The target is dihydrofolate reductase from Thiohalorhabdus denitrificans: MQITMIMAASDNGVIGVDNRLPWALPDDLRFFARQTRGKMVLMGRRTYDSLGPTAERPNPLPGRILLVVTGRPGDFPLECEEVVPVGSVQEGLAMAEALGEEELMVAGGHSVFMEAWPFADRILLTRVHGQFEGDTFVPDPDPRKWREVSSEHHPVDPDHAYPFTTSTLERRT

The starting binder is a nanobody, numbered sequentially along its chain: EVQLVESGGGLVQAGESLRLSCAASGSVSNIVVTGWYRQPPGKQREGVAAITNDDKAYYAESVKGRFAISKANAKNTVYLQMNSLRPEDTAVYYCKVWGEGGKYWGQGTQVTVSS

The predicted pose of the binder on its target:
């Protein structure tokens, strides 16, 4: 099973503030949707909650199976076939492995990224260009351990207040 | 530097049992998940079972209730107990470890179940 982390981080490493993104980038959201469709997606409870699930729509990412890391999986209120609580990142890895998943997507937040980082094969990194205030950060991938295999720059436009670069990073063997 | 060695495969009749072993050697630290998967003849590799370092076990639907995964931490070994074997369980069985520095693979052991 391949582990792919998918994240958006500012130039200063910010991935969030007050459980939300400090930017709105519709094309990055579409990129996220395309990259994760048809796959299992591992995320923390706060990241799941930030997607706005409801009792009527417990899966805010249709066409994906969500593995939601929470300290009390038995008390998770919105479990369904497509939204599965797990007690840890390790339990999410074990479940995906036993089910024969070829690729597990890791969508954050901070603690889930850090716990998955040693096992990740690939990072889909959106670098949002600018300095942002935030309370949640990720480190820059070490270029001695990670090779950039592609990148694409996206300029400011009427729908995007910030330029951003999408990059694919692969773990060096 | 990490080597995984599977053993315990062989030829058995349908309804019999086998116990596979996976022994890890080398400098593997912080093992978080150990799994078994299999490749049936002419088919794609498929997941079988996985266990966490705190003994939480997960199974593919096709083997649930018949197979049991377990660990012997003192021996750095993971086992797959395979009961009520069927001809459809014929495959090369591989172990895989999620540890510090990434993922590590075994060479595989053949299991053949005759009808």
């Amino acid at each position: 099973m391949q582990i792919t982390m998918i994240m958006a981080a500012s130039d200063n490493g910010v991935i969030g503030v007050d459980n939300r993104l400090p930017w709105a980038l519709p094309d990055d959201l579409r990129f996220f949707a395309r990259q994760t469709r048809g796959k299992m997606v591992l995320m923390g409870r706060r990241t799941y909650d930030s997607l706005g699930p409801t009792a009527e729509r417990p899966n805010p990412l249709p066409g994906r199976i969500l593995l939601v890391v929470t300290g009390r999986p038995g008390d998770f209120p919105l479990e369904c076939e497509e939204v599965v609580p797990v007690g840890s990142v390790q339990e999410g890895l074990a479940m995906a492995e036993a089910l024969g998943e070829e690729e597990l997507m890791v969508a954050g937040g901070h603690s889930v990224f850090m716990e998955a980082w040693p096992f990740a094969d690939r990072i889909l990194l959106t670098r949002v260009h600018g300095q942002f205030e935030g309370d949640t950060f990720v480190p820059d991938p070490d270029p001695r351990k990670w090779r950039e295999v592609s990148s694409e720059h996206h300029p400011v436009d009427p729908d995007h207040a910030y330029p951003f670069t999408t990059s694919t990073l692969e773990r060096r063997t | 530097e990490v080597q995984l060695v599977e053993s315990g495969g062989g030829l058995v009749q349908a309804g019999e049992s086998l116990r596979l072993s996976c022994a890890a050697s080398g400098s593997v630290s912080n093992i978080v998940v150990t799994g078994w998967y299999r490749q049936p003849p002419g088919k794609q590799r498929e997941g079988v079972a996985a266990i966490t370092n705190d003994d939480k076990a997960y199974y593919a639907e096709s083997v649930k209730g018949r197979f049991a995964i377990s660990k012997a931490n003192a021996k750095n070994t993971v086992y797959l107990q395979m009961n009520s074997l069927r001809p459809e369980d014929t495959a090369v069985y591989y172990c895989k470890v999620w540890g510090e520095g990434g993922k590590y693979w075994g060479q595989g052991t053949q299991v053949t179940v005759s009808s």

All structures and binding outcomes here are computed predictions, and none has been checked by experiment.

## Design 1

Problem: After K96V/G102M, does the starting nanobody bind more or less avidly?

Solution: Less avidly, the prediction suggests. In CDR3, Lys96 forms a salt bridge with target Glu97, and Gly102 grazes target Pro118 and Phe119. The variant has no reliable binding pose. Valine may leave Glu97 short of a polar partner, but the bulky methionine could also be responsible. The starting design remains the parent, meaning the best so far.

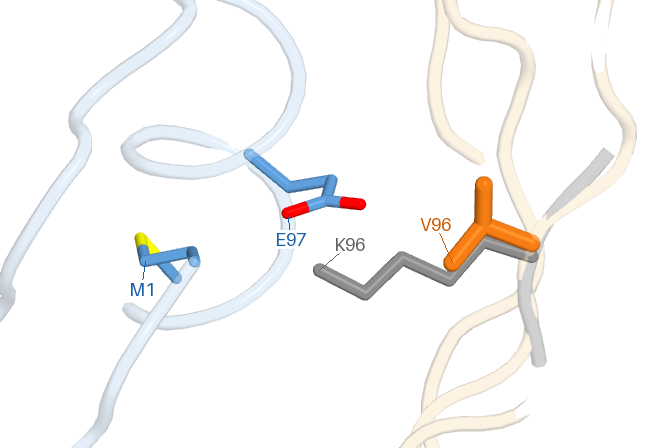
K96V overlaid on the parent's pose near Met1 and Glu97, with the old side chain gray, the new orange and target residues blue. These views use one predicted model apiece and draw its polar contacts as dashes; the text goes by what most predictions agree on, which may be fewer bonds.

## Design 2

Problem: What verdict would you give V28T/E100Y?

Solution: Very favourable; predicted binding rises sharply. Neither Val28 nor Thr28 in CDR1 touches the target steadily. Nor does Glu100 in CDR3, whereas Tyr100 rests against target Pro118 and Phe119. A ring plausibly suits this nonpolar patch better than a carboxylate, though neither change is tested alone. Despite losing the salt bridge from binder Lys56 to target Glu91, this becomes the parent.

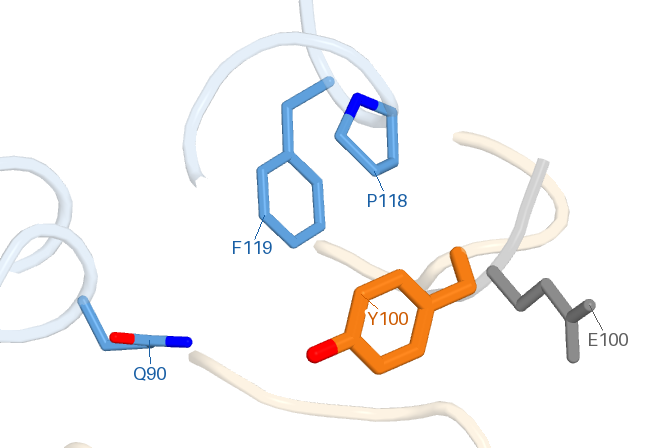
E100Y beside target Gln90, Pro118 and Phe119.

## Design 3

Problem: Should G99S be considered a downgrade from the parent?

Solution: No, a predicted upgrade, and it is carried forward. Glycine and serine at this CDR3 position both just brush target Phe119, so contacts do not explain the gain. Replacing flexible glycine may steady the loop.

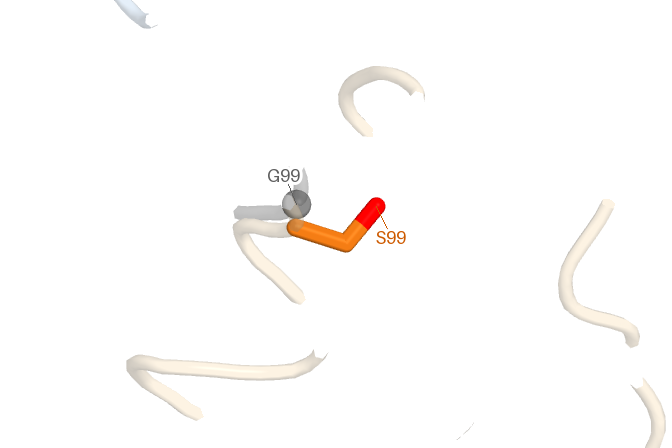
G99S, with no target residue close enough to draw.

## Design 4

Problem: Does V33I make binding more or less avid?

Solution: Less avid, as modelled. Val33 in CDR1 lies against target Gln90 and Ala94, and isoleucine also reaches Leu93. The added contact brings no benefit, perhaps because the longer side chain fits awkwardly against the target helix. Val33 stays.

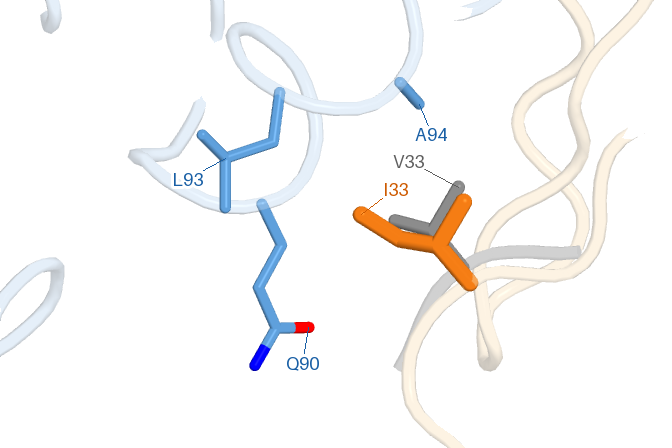
V33I beside target Gln90, Leu93 and Ala94.

## Design 5

Problem: What is your verdict on T52S/Y58H?

Solution: Very unfavourable; predicted binding falls steeply, and both changes are dropped. In CDR2, Thr52 touches target Gln90 and Glu91, while Tyr58 hydrogen-bonds to target Glu91 and lies across Glu91, Ala94 and Met95. The variant cannot be placed with confidence. Its smaller side chains may cover the helix less well, but their effects cannot be separated.

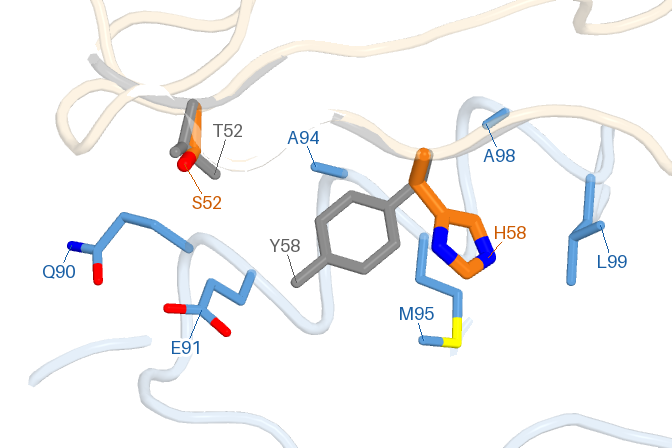
T52S/Y58H overlaid on the parent's pose near target Gln90, Glu91, Ala94 and Met95.

## Design 6

Problem: Is Y100L a downgrade from the parent?

Solution: Yes, a predicted downgrade, so Tyr100 stays. Leucine meets the same target residues, Pro118 and Phe119, so the contacts alone leave the loss unexplained.

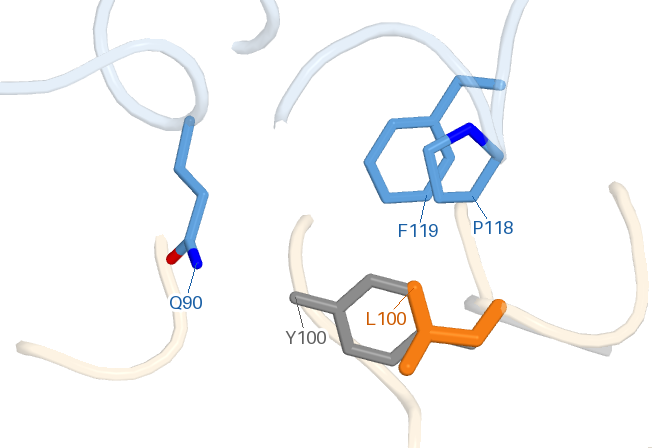
Y100L beside target Gln90, Pro118 and Phe119.

## Design 7

Problem: After W98I, does the nanobody bind more or less avidly?

Solution: More avidly, by prediction. Trp98 in CDR3 touches target Met1, Ile3, Glu97 and Phe119 and hydrogen-bonds to Glu97. Isoleucine nestles against target Leu93, Glu97 and Phe119. The binder's framework Tyr37 gains a hydrogen bond to the Glu97 backbone, its Lys103 switches a hydrogen bond from the backbone of Met1 to that of Phe119, and its Val33 leaves target Gln90. The compact, branched side chain may let the nanobody seat better. This becomes the parent.

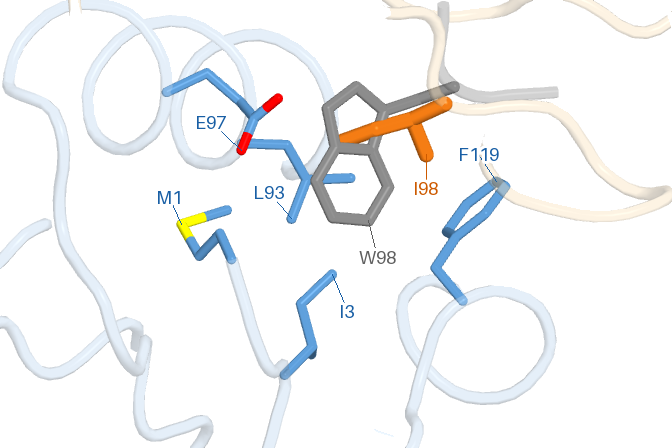
W98I among target Met1, Ile3, Leu93, Glu97 and Phe119.

## Design 8

Problem: How would you judge T52A?

Solution: Neutral; predicted binding is about flat, and Thr52 stays. Alanine keeps contact with target Glu91 but loses Gln90. Binder Val33 and Asp54 now reach target Leu93 and Glu91 respectively, which may compensate.

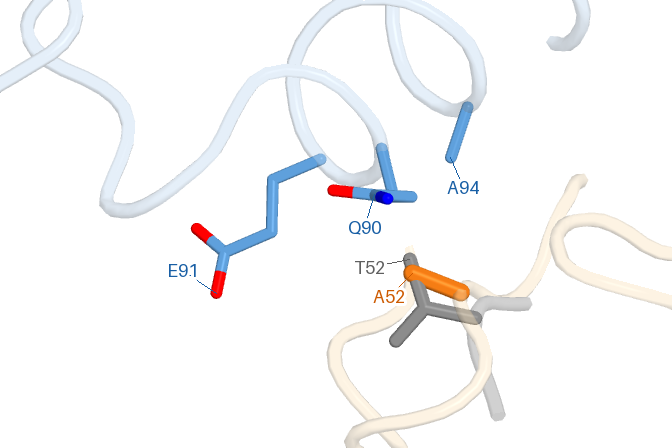
T52A beside target Gln90, Glu91 and Ala94.

## Design 9

Problem: Would you call V33S/Y100R a downgrade?

Solution: Yes, a large predicted downgrade, and the parent stands. Binder Val33 covers target Ala94, and binder Tyr100 covers target Pro118 and Phe119; the variant finds no dependable pose. Both changes bring polar or charged groups to nonpolar surfaces, so either could be costly.

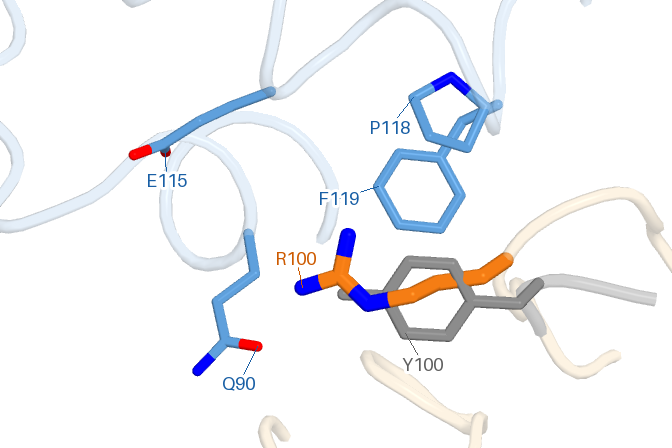
Y100R with target Gln90, Glu115, Pro118 and Phe119.

## Design 10

Problem: With S99A, is binding more or less avid?

Solution: Apparently neither; predicted binding looks unchanged. Alanine, like serine, only grazes target Phe119, suggesting that the hydroxyl is not behind the earlier gain over glycine. Ser99 stays.

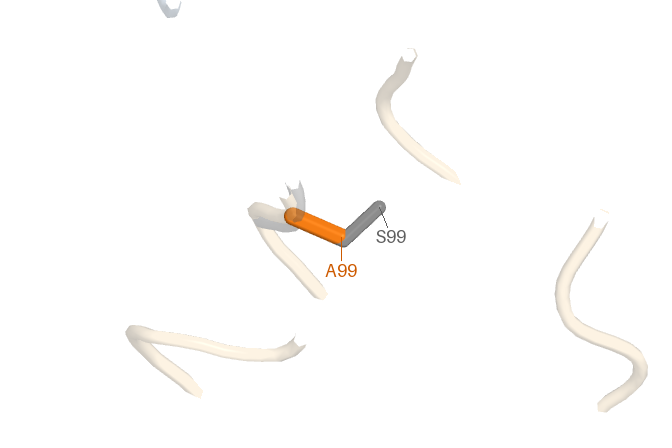
S99A, with no target residue near enough to show.

## Design 11

Problem: What verdict would you give I98F?

Solution: Very unfavourable; computed binding drops sharply. Phenylalanine still meets target Glu97 and Phe119 but trades Leu93 for Ile3. Binder Val33 regains target Gln90, yet binder Tyr37 loses its bond to the Glu97 backbone and binder Ala50 leaves target Ala98. This resembles the tryptophan arrangement, suggesting that aromatic rings here hinder seating. Ile98 stays.

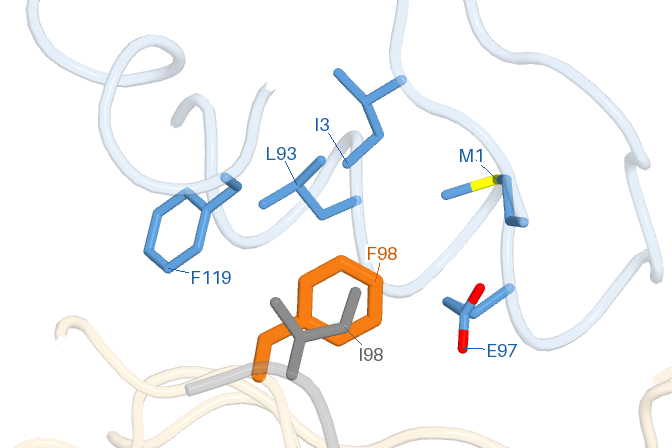
I98F among target Met1, Ile3, Leu93, Glu97 and Phe119.

## Design 12

Problem: Is A50G a step down from the parent?

Solution: No, essentially a lateral move in predicted binding. Ala50 in CDR2 sits against target Ala94 and Ala98, which glycine hardly reaches, while binder Val33 picks up target Gln90. The methyl group seems dispensable, but the parent keeps it.

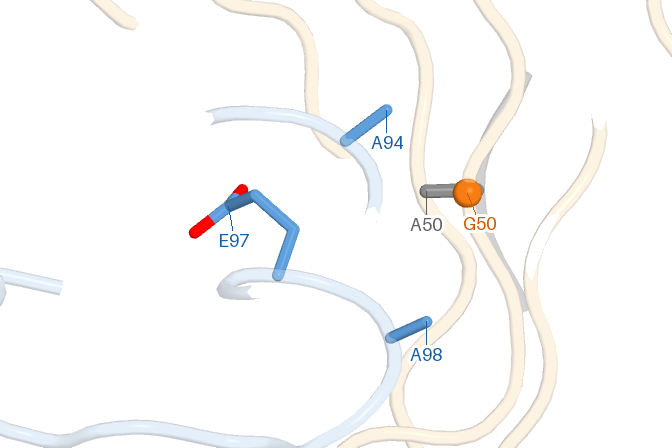
A50G beside target Ala94, Glu97 and Ala98.

## Design 13

Problem: After K96N/Y100V, does the nanobody bind more or less avidly?

Solution: Apparently neither; modelled binding is much the same, and the parent stands. Binder Asn96 replaces the salt bridge to target Glu97 with a hydrogen bond, and binder Val100 still touches target Pro118 and Phe119. Each may preserve its position's role, although opposing effects could be cancelling.

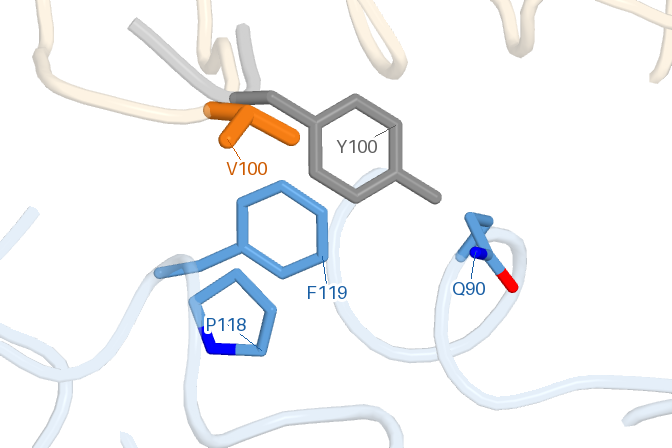
Y100V beside target Gln90, Pro118 and Phe119.

## Design 14

Problem: What is your verdict on Y58F?

Solution: Neutral; predicted binding holds roughly level. Phenylalanine gives up the hydrogen bond to target Glu91 but still covers Glu91, Ala94 and Met95, so the ring probably matters more than the hydroxyl. Tyr58 stays.

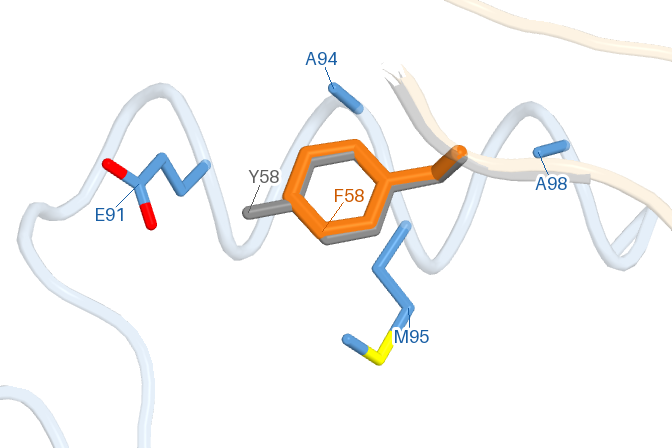
Y58F beside target Glu91, Ala94, Met95 and Ala98.

## Design 15

Problem: Should A50I be considered a downgrade?

Solution: Yes, a severe predicted downgrade. Binder Ala50 fits against target Ala94 and Ala98, whereas isoleucine yields no trustworthy pose. Since glycine is tolerated, the likely trouble is too much bulk against the helix. Ala50 stays.

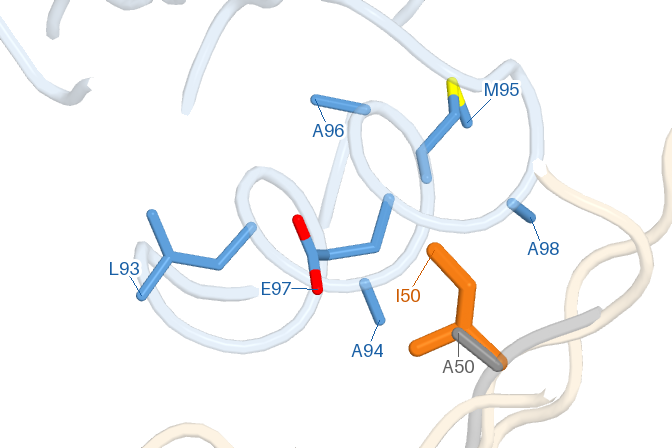
A50I overlaid on the parent's pose along target Leu93 to Ala98.

## Design 16

Problem: Does Y59M make binding more or less avid?

Solution: Apparently neither; computed binding looks unchanged. Both side chains at this CDR2 position only skim target Ala98 and Leu99, so there is probably little to gain or lose. Tyr59 stays.

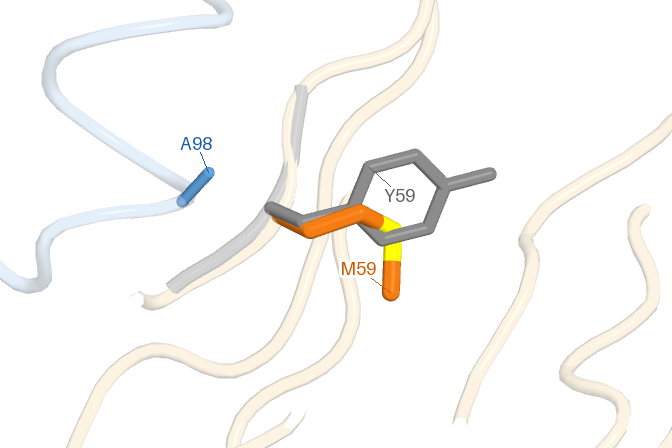
Y59M near target Ala98.

## What the predictions favour

The best design carries V28T/W98I/G99S/E100Y and has a confidently modelled interface, with predicted binding far better than at the start: EVQLVESGGGLVQAGESLRLSCAASGSTSNIVVTGWYRQPPGKQREGVAAITNDDKAYYAESVKGRFAISKANAKNTVYLQMNSLRPEDTAVYYCKVISYGGKYWGQGTQVTVSS

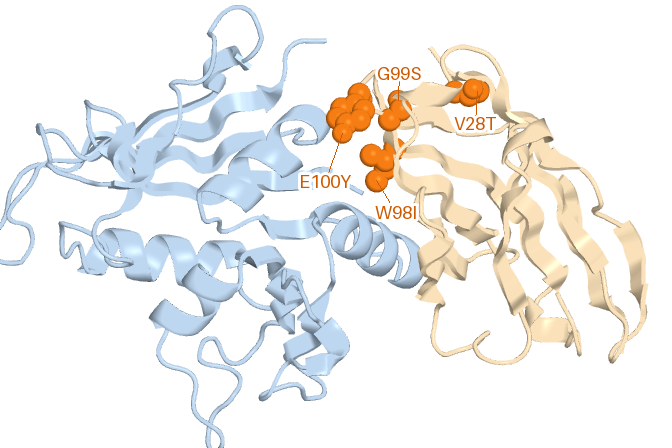
The final complex, with the target pale blue, the binder pale orange and side chains that differ from the start as orange spheres.

The predictions favour a binder that covers the target helix from Gln90 to Leu99 and the neighbouring Pro118 and Phe119. In CDR3, they prefer isoleucine at 98 and serine or alanine over glycine at 99. Tyrosine is the best-supported choice at 100: leucine does worse, and valine holds level when paired with K96N. Position 96 appears to suit a polar partner for target Glu97, which binder Tyr37 also hydrogen-bonds. Binder Lys103 pairs with target Asp121, though neither it nor Tyr37 is varied.

Along the helix, the favoured binder residues are valine at 33, alanine or glycine at 50, and tyrosine or phenylalanine at 58, with some latitude at 52 and 59. The predictions argue against aromatic rings at 98 and added bulk at 33 or 50. They also disfavour K96V/G102M, T52S/Y58H and V33S/Y100R, without showing which change in each pair is responsible.